Biochemist: The target is a calcium-binding protein from Pseudomonadota, possibly one domain of it: MLNFGANPAGQDLLNIAALGITSATFAANVTITANGADTVVGIGADTIHLVGVNSATVDQTDFILAT

The starting antibody Fv, with its heavy (HC) and light (LC) chains each numbered sequentially, is: VH: EVQLVESGGGLVQPGGSLRLSCAASGFTFSRHDMNWVRQAPGKGLEWVGQIGIKRNGYTTHYAESVKGRFTISRDDSKNSLYLQMNSLKTEDTAVYYCARTLYSEGHRGLYWGQGTTVTVSS VL: DIVMTQTPLSLSVTPGQPASISCKSSQSIKAPNPDRVKNWVLQKPGQSPQRLIYEISKRESGVPDRFSGSGSGTDFTLKISRVEAEDVGVYYCMQSYGQPTFGQGTKLEIK

Structure prediction before any mutation:
């Protein structure tokens, strides 16, 4: 299970640093897709369902990534 | 409107130093990885280096051709990117572009500034 | 390092005729969605580079539909169905996985 830290409203962060994905490799390794009003984040064979999150508001800055 | 405006270019002798600046506006500067890309006269584009965001420790990466001589820094409070160039060589002669990393909608590319010209000549 | 090789390096085209530029990478990008980091960039005479096509085939806002991109694996192609005078410049393919790399550029001229 990926670790998601609590953040101020509108700054929730998805901590995936342990997966070794950097900002430079994010776009090719992580998918962000709409599922109705929700968002599905795909990483390899795994998915994370973000209930009530508009996919248009999600980008790599919502993640804690490897350096 | 997004703007990237480079400055600080000029004529410098081999072995000299020069500091380039890039003023950014029209986007949240602190949320974007930033790049320097150069273009020698009559030649193609060459990536110089990148600096990451504060969350990633402002981690820098450099092309092998400039490692140890060039240093990228940023000041998020001033929306500014910098390139310190030391031990300049004639082959460093180029137009230097500031470039914002684009990553919206799950893709990755560059948005380019105006460029500033550096001439290294004796 | 991933080396990007463009062909041809120079193109002289009669207005209204098609043009095609190929880009080949020296190795595949080891990731599920490699197309997301593949771009075409245009540098018009006297101007900065500007992104033209992203994700292999998606046109940047304001790019005419006579420009199209396609590709798979290590190969991708930019096509201009009918070249116009405003299309002159140097076209670069690039990839931005890890450290970005660029093709050598293809100079498009009107003859």
């Amino acid at each position: 299970m990926l670790n998601f830290g609590a953040n101020p409203a509108g700054q929730d962060l998805l901590n995936i640093a342990a997966l070794g994905i950097t900002s430079a490799t994010f776009a090719a390794n992580v998918t962000i897709t709409a599922n109705g009003a929700d968002t599905v984040v795909g990483i390899g064979a795994d998915t994370i369902h973000l209930v009530g999150v508009n996919s248009a508001t999600v980008d790599q800055t919502d993640f804690i990534l490897a350096t | 409107e997004v703007q990237l405006v480079e400055s600080g270019g000029g004529l410098v002798q081999p072995g000299g130093s020069l500091r380039l600046s890039c003023a950014a506006s029209g986007f949240t500067f602190s949320r974007h990885d930033m790049n320097w890309v150069r273009q020698a006269p009559g030649k193609g584009l060459e990536w110089v280096g990148q600096i990451g965001i504060k969350r990633n420790g402002y981690t820098t990466h450099y092309a092998e051709s400039v490692k140890g001589r060039f240093t990228i820094s940023r000041d998020d409070s001033k929306n500014s990117l910098y390139l310190q160039m030391n031990s300049l060589k004639t082959e460093d002669t180029a137009v230097y572009y500031c470039a914002r990393t684009l990553y919206s909608e799950g893709h990755r590319g560059l948005y380019w500034g105006q460029g500033t010209t550096v001439t290294v000549s004796s | 390092d991933i080396v990007m090789t463009q062909t041809p390096l120079s193109l002289s085209v009669t207005p209204g005729q098609p043009a095609s530029i190929s880009c080949k990478s020296s190795q595949s990008i080891k990731a599920p969605n490699p197309d997301r980091v593949k771009n075409w960039v245009l540098q018009k005479p006297g101007q900065s580079p500007q992104r033209l096509i992203y994700e292999i085939s998606k046109r940047e806002s304001g790019v005419p539909d006579r420009f199209s991109g396609s590709g798979s694996g290590t190969d991708f192609t930019l096509k201009i169905s009918r070249v116009e005078a405003e299309d002159v410049g140097v076209y670069y393919c690039m990839q931005s996985y890890g450290q970005p790399t660029f093709g050598q550029g293809t100079k498009l001229e009107i003859k």

Structural biologist: All structures and binding changes here are computed predictions, unconfirmed by measurement.

Biochemist: Does the antibody bind better with HC Asn56 to Gln, HC Ser104 to Gly, LC Pro32 to Phe and LC Arg36 to Lys?

Structural biologist: Yes, it is predicted to, and this mutant becomes the parent sequence. LC Pro32 rests only on target Asn29. Phe also reaches Ile43 and Gly44, and its backbone hydrogen-bonds to target Ala28 and Asn29. The other replacements make little contact, so Phe is the likeliest contributor, though it isn't tested alone.

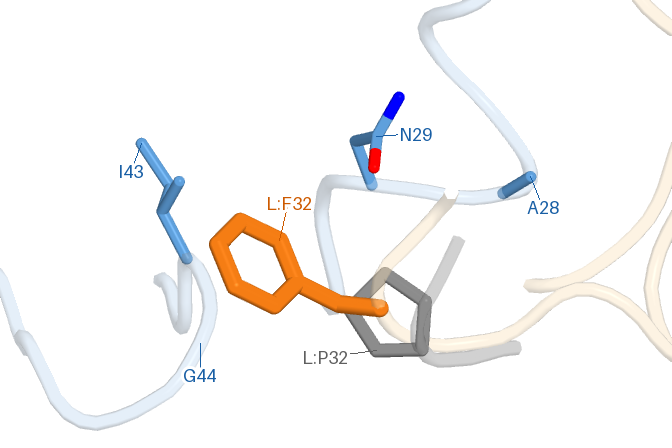
LC Pro32 to Phe, with the old side chain gray, the new one orange, and target Ala28, Asn29, Ile43 and Gly44 blue. Only one of the repeated predictions is pictured each time, with dashes for its possible hydrogen bonds; the text counts only contacts that most of the models share.

Biochemist: True or false: HC Gln56 to Asp, LC Phe32 to Pro and LC Gly98 to Glu would cost some binding.

Structural biologist: True, predicted binding falls. LC Glu98 adds contact with target Thr25, but the pose shifts. Proline, which lacks a backbone NH, gives up Phe's hydrogen bonds and its reach to target Ile43 and Gly44.

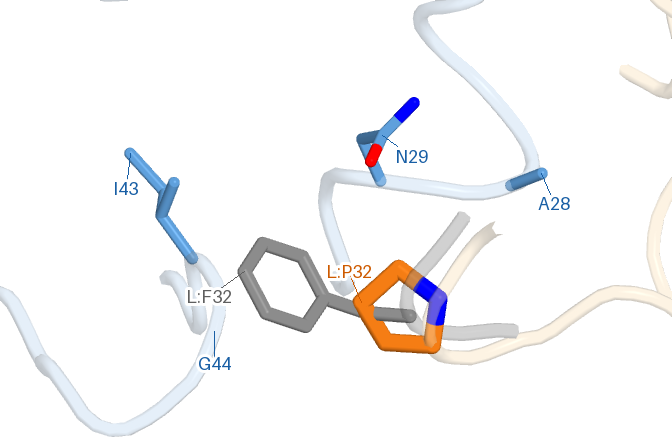
LC Phe32 to Pro beside target Ala28, Asn29, Ile43 and Gly44.

Biochemist: Do HC Glu105 to Tyr, LC Gly98 to Glu and LC Pro100 to Trp weaken binding?

Structural biologist: No, they strengthen it in the model, and all three carry forward. HC Glu105 has no stable contact, whereas Tyr lies against target Ile32, Thr33, Ala34, Ser55 and Ala56 and pairs backbones with Val58. That uncharged patch plausibly suits a ring better than a carboxylate. LC Glu98 again meets target Thr25, while LC Trp100 makes no lasting contact.

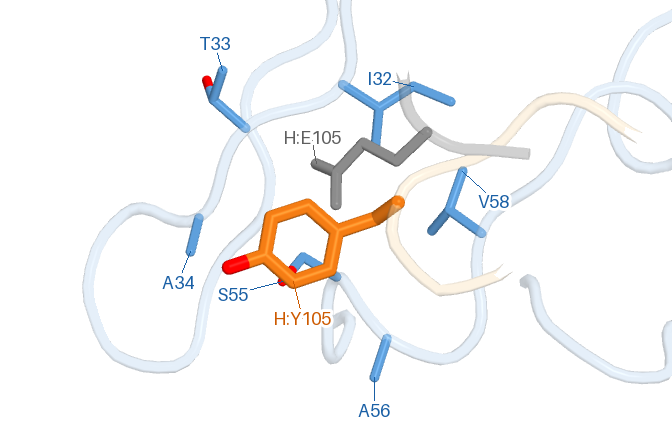
HC Glu105 to Tyr with target Ile32, Thr33, Ala34, Ser55, Ala56 and Val58.

Biochemist: Is binding better with HC Ile53 to Leu, LC Lys36 to Arg and LC Val37 to Tyr?

Structural biologist: No, it is predicted to be far worse. LC Val37 sits against target Ala27 and Ala28, where Tyr may be too bulky. That is conjecture, since this mutant cannot be placed reliably on the target.

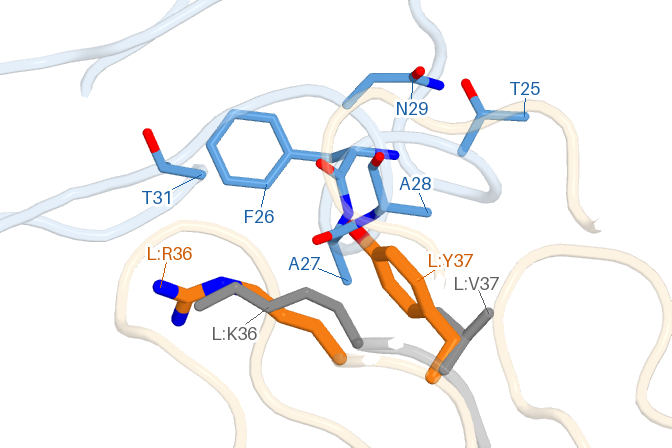
LC Lys36 to Arg and Val37 to Tyr, overlaid on the parent's pose near target Ala27, Ala28 and Thr31.

Biochemist: True or false: HC Leu102 to Arg, HC His107 to Asn and LC Tyr97 to Gln would sacrifice some binding.

Structural biologist: True, computed binding drops. LC Tyr97 covers target Thr25 and Ala28 and hydrogen-bonds to Asn29; Gln keeps only Thr25. HC Arg102 gains a salt bridge to target Asp59 but leaves Gln60, and the new charge pair apparently cannot cover the losses.

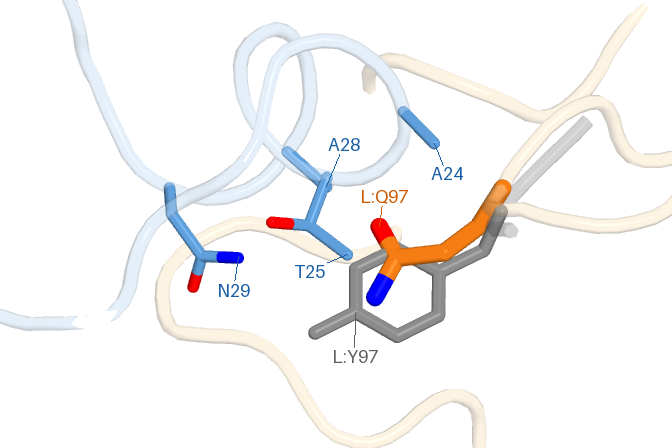
LC Tyr97 to Gln near target Thr25, Ala28 and Asn29.

Biochemist: Do HC Thr59 to His and HC Gly109 to Asp weaken binding?

Structural biologist: No, predicted binding strengthens, and this becomes the parent sequence. HC Thr59 only grazes target Thr67, and neither new residue holds a contact, so the contacts don't explain the gain.

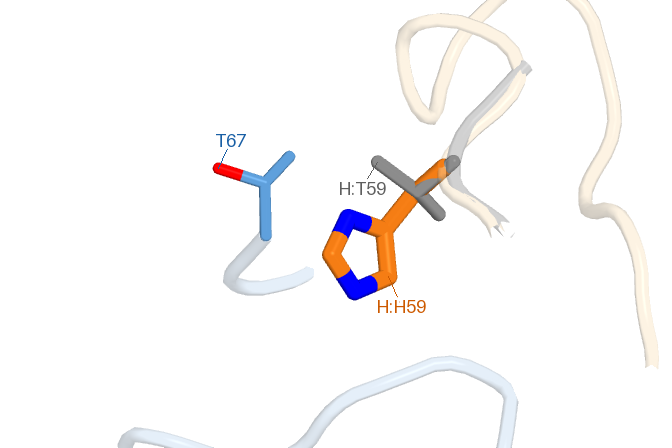
HC Thr59 to His near target Thr67.

Biochemist: Does it bind better with HC Ile53 to Arg, HC Leu102 to Met, HC Gly104 to Asp and LC Phe32 to Tyr?

Structural biologist: No, worse, by prediction. HC Arg53 gains a hydrogen bond to target Gln60 and LC Tyr32 keeps Phe's contacts, but HC Met102 loses Leu's packing against target Asp59 and Gln60. HC Asp104 may also be unwelcome near the target's acidic Asp59.

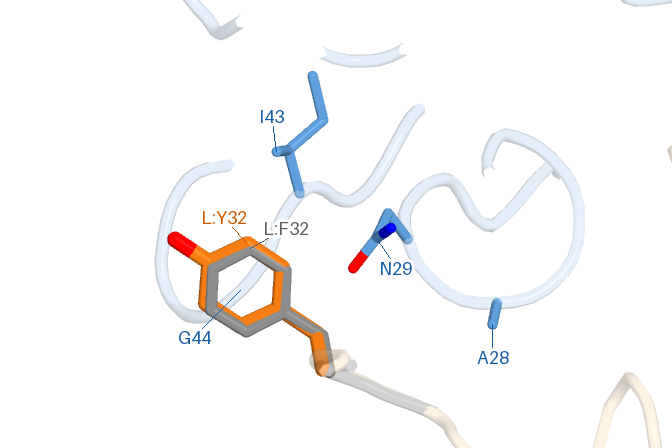
LC Phe32 to Tyr beside target Ala28, Asn29, Ile43 and Gly44.

Biochemist: True or false: HC Gln50 to Val, HC Gly104 to Leu and LC Glu98 to Ile would cost binding.

Structural biologist: True, and the predicted loss is large. LC Ile98 preserves Glu's contacts and HC Leu104 settles against target Asp59. However, HC Arg31 stops packing against target Thr61, and HC Tyr103 loses a backbone hydrogen bond to target Gln60. Replacing the flexible glycine may distort its loop.

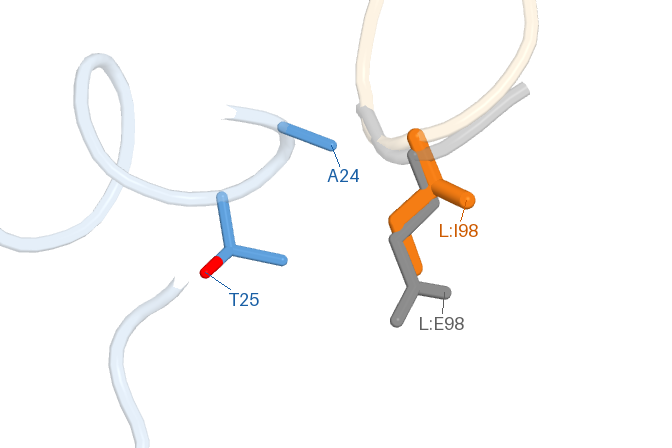
LC Glu98 to Ile beside target Ala24 and Thr25.

Biochemist: Do HC Leu102 to Thr, LC Ala31 to Leu, LC Tyr97 to Ser and LC Glu98 to Gln weaken binding?

Structural biologist: Yes, severely, according to the prediction. In the parent, LC Ala31 and Tyr97 both touch target Ala28, so Leu might crowd it while Ser leaves a gap. No trustworthy pose emerges to check that.

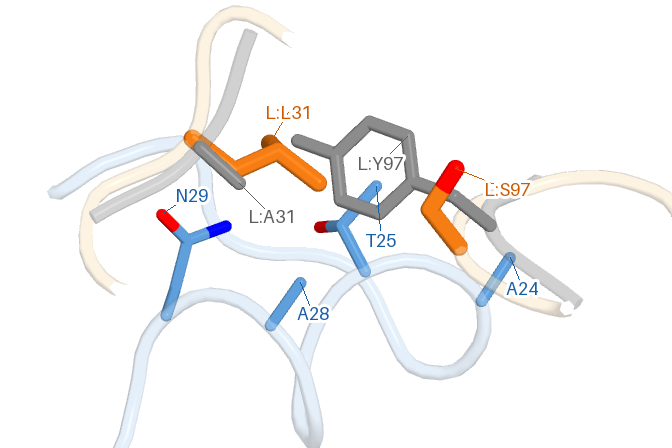
LC Tyr97 to Ser and Ala31 to Leu with target Thr25, Ala28 and Asn29.

Biochemist: Is binding better with HC Leu102 to Thr and HC Tyr105 to Asn?

Structural biologist: No, it is expected to be worse. HC Asn105 keeps the backbone pairing with target Val58 and hydrogen-bonds to Ser55, but no longer covers Thr33, Ala34 or Ala56. HC Thr102 merely brushes target Gln60. Both smaller side chains seem to give up useful packing.

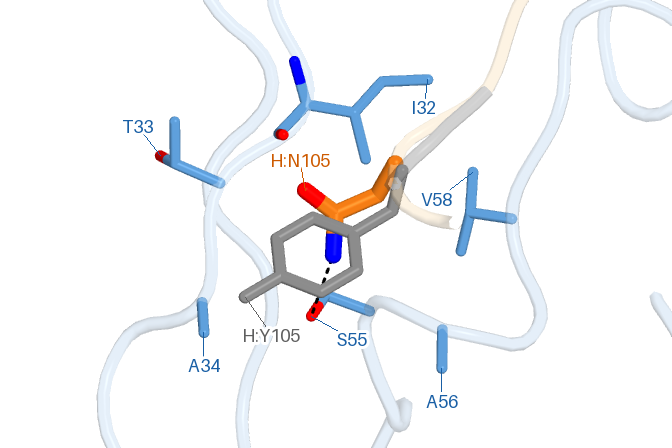
HC Tyr105 to Asn with target Ile32, Thr33, Ala34, Ser55, Ala56 and Val58.

Biochemist: True or false: HC Leu102 to Tyr, HC Tyr103 to Phe, LC Phe32 to Pro and LC Glu98 to Leu would reduce binding.

Structural biologist: True, modelled binding falls steeply. HC Tyr102 hydrogen-bonds to target Asp59. HC Phe103 still lies against target Phe26 and Ala27 but loses a hydrogen bond to Gln60. LC Pro32 again forfeits its backbone bonds and target Ile43, making it a suspect, though not an isolated one.

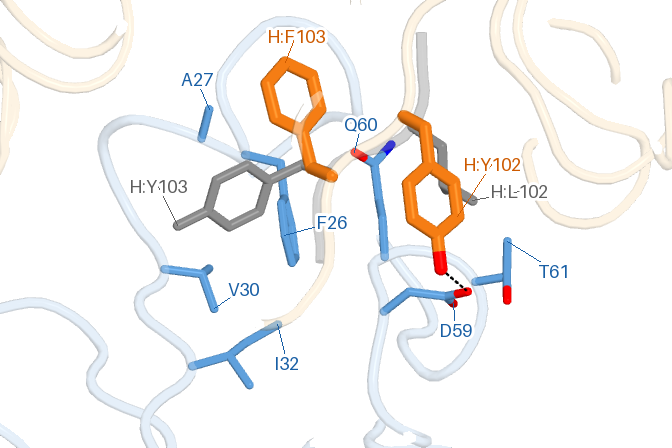
HC Tyr103 to Phe and Leu102 to Tyr near target Phe26, Ala27, Asp59 and Gln60.

Biochemist: Do HC Arg31 to Asn and HC Asp33 to Asn weaken binding?

Structural biologist: Yes, greatly, in the model. HC Arg31 forms a salt bridge with target Asp59 and a hydrogen bond with Thr61; Asn only leans on Thr61. HC Asp33 hydrogen-bonds to target Ser23, whereas Asn switches to Gln60. Either change could matter.

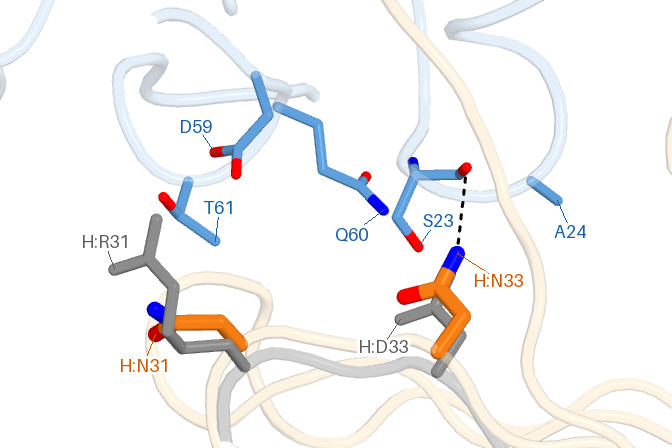
HC Arg31 to Asn and Asp33 to Asn near target Ser23, Asp59, Gln60 and Thr61.

Biochemist: Does it bind better with HC Arg31 to Asn, HC Leu102 to Val, LC Asn33 to Met and LC Glu98 to Met?

Structural biologist: No, predicted binding is far worse. HC Val102 and LC Met98 preserve their contacts, and LC Met33 adds packing from target Ala28 through Thr31. But HC Asn31 again lacks Arg's polar bonds, and LC Val37 slips off target Ala27. Added packing is no guarantee of a gain.

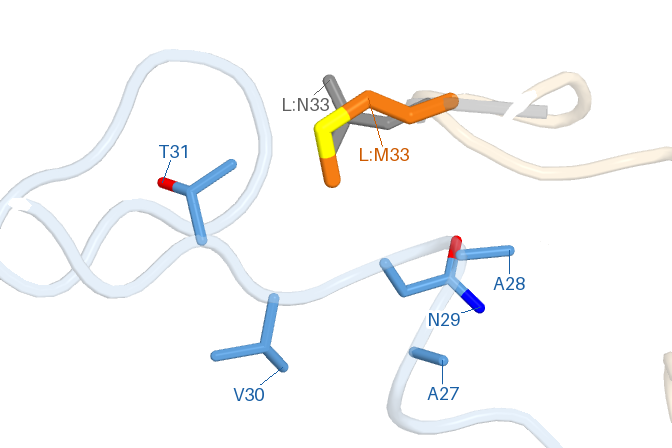
LC Asn33 to Met along target Ala28, Asn29, Val30 and Thr31.

Biochemist: True or false: HC Gly104 to Phe and LC Phe32 to Leu would cost some binding.

Structural biologist: True, the prediction is a loss. LC Leu32 keeps Phe's contacts. HC Phe104 meets target Asp59, while neighboring HC Tyr103 loses a hydrogen bond to target Gln60. Again, that suggests the loop prefers glycine.

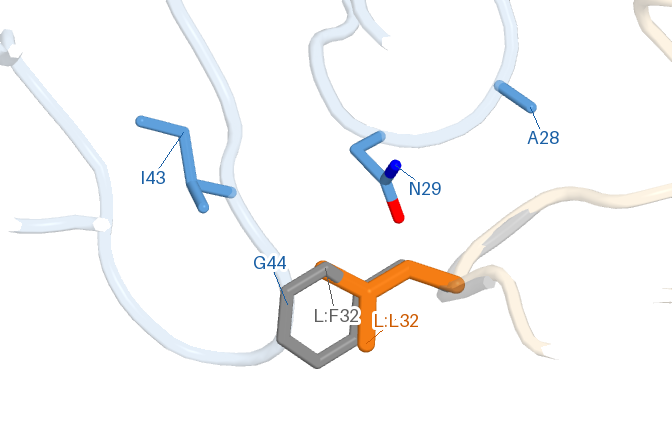
LC Phe32 to Leu beside target Ala28, Asn29, Ile43 and Gly44.

Biochemist: Do HC Arg31 to His, HC Leu102 to Tyr and LC Lys36 to Leu weaken binding?

Structural biologist: No, predicted binding looks about the same, and the parent sequence stays. HC His31 loses Arg's salt bridge and hydrogen bond, and backbone bonds from HC Tyr103 to target Gln60 and LC Phe32 to target Ala28 are reduced or lost. New hydrogen bonds may compensate: HC Tyr102 to target Asp59, and HC Arg108 to the target backbone at Ala27 and Val30. So none of the lost bonds seems indispensable.

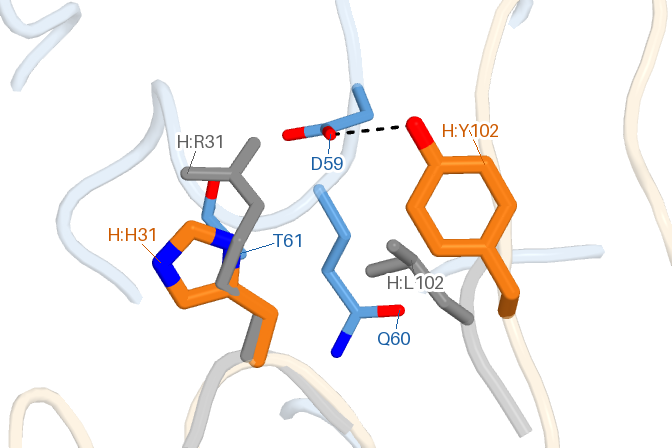
HC Arg31 to His and Leu102 to Tyr near target Asp59, Gln60 and Thr61.

Biochemist: Which design is best overall?

Structural biologist: The current parent sequence, carrying HC Gln56, His59, Gly104, Tyr105 and Asp109 with LC Phe32, Lys36, Glu98 and Trp100. It is predicted to bind far better than the start, with moderate confidence in its interface: VH: EVQLVESGGGLVQPGGSLRLSCAASGFTFSRHDMNWVRQAPGKGLEWVGQIGIKRQGYHTHYAESVKGRFTISRDDSKNSLYLQMNSLKTEDTAVYYCARTLYGYGHRDLYWGQGTTVTVSS VL: DIVMTQTPLSLSVTPGQPASISCKSSQSIKAFNPDKVKNWVLQKPGQSPQRLIYEISKRESGVPDRFSGSGSGTDFTLKISRVEAEDVGVYYCMQSYEQWTFGQGTKLEIK

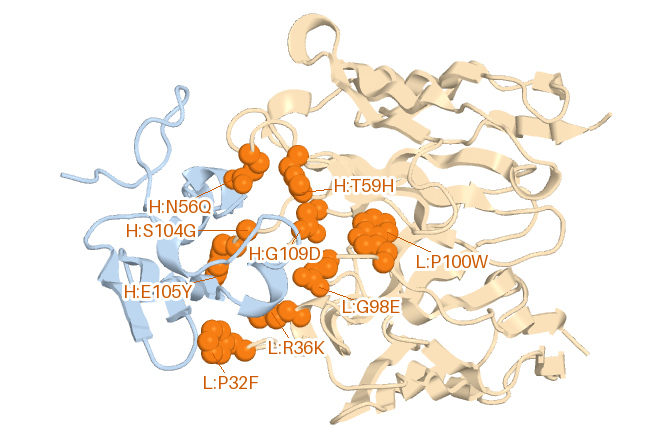
The final complex, with the target pale blue, the antibody pale orange and side chains that differ from the start as orange spheres.

Biochemist: What does this target want from a binder?

Structural biologist: The predictions favor broad packing alongside hydrogen bonds to the target's backbone, though grouped replacements make each preference an inference. On the HC, they favor Tyr105 over the target patch around Ile32 and Ala56, Tyr103 against target Phe26 and Ala27, and flexible Gly104 between those tyrosines. Target Asp59 through Thr61 suits HC Arg31 with Leu102, or His with Tyr in the mutant that also has LC Leu36. HC Asp33 and Arg55 supply hydrogen bonds to target Ser23 and Thr61, respectively.

On the LC, they favor aromatic Phe32 and Tyr97 around target Asn29, compact Ala31 and Val37 against target Ala28, and backbone pairing from LC positions 33 and 98. They argue against proline at LC 32, bulk at HC 104, Asn at HC 31, smaller polar residues at HC 105 or LC 97 and, more tentatively, larger side chains at LC 31 or 37.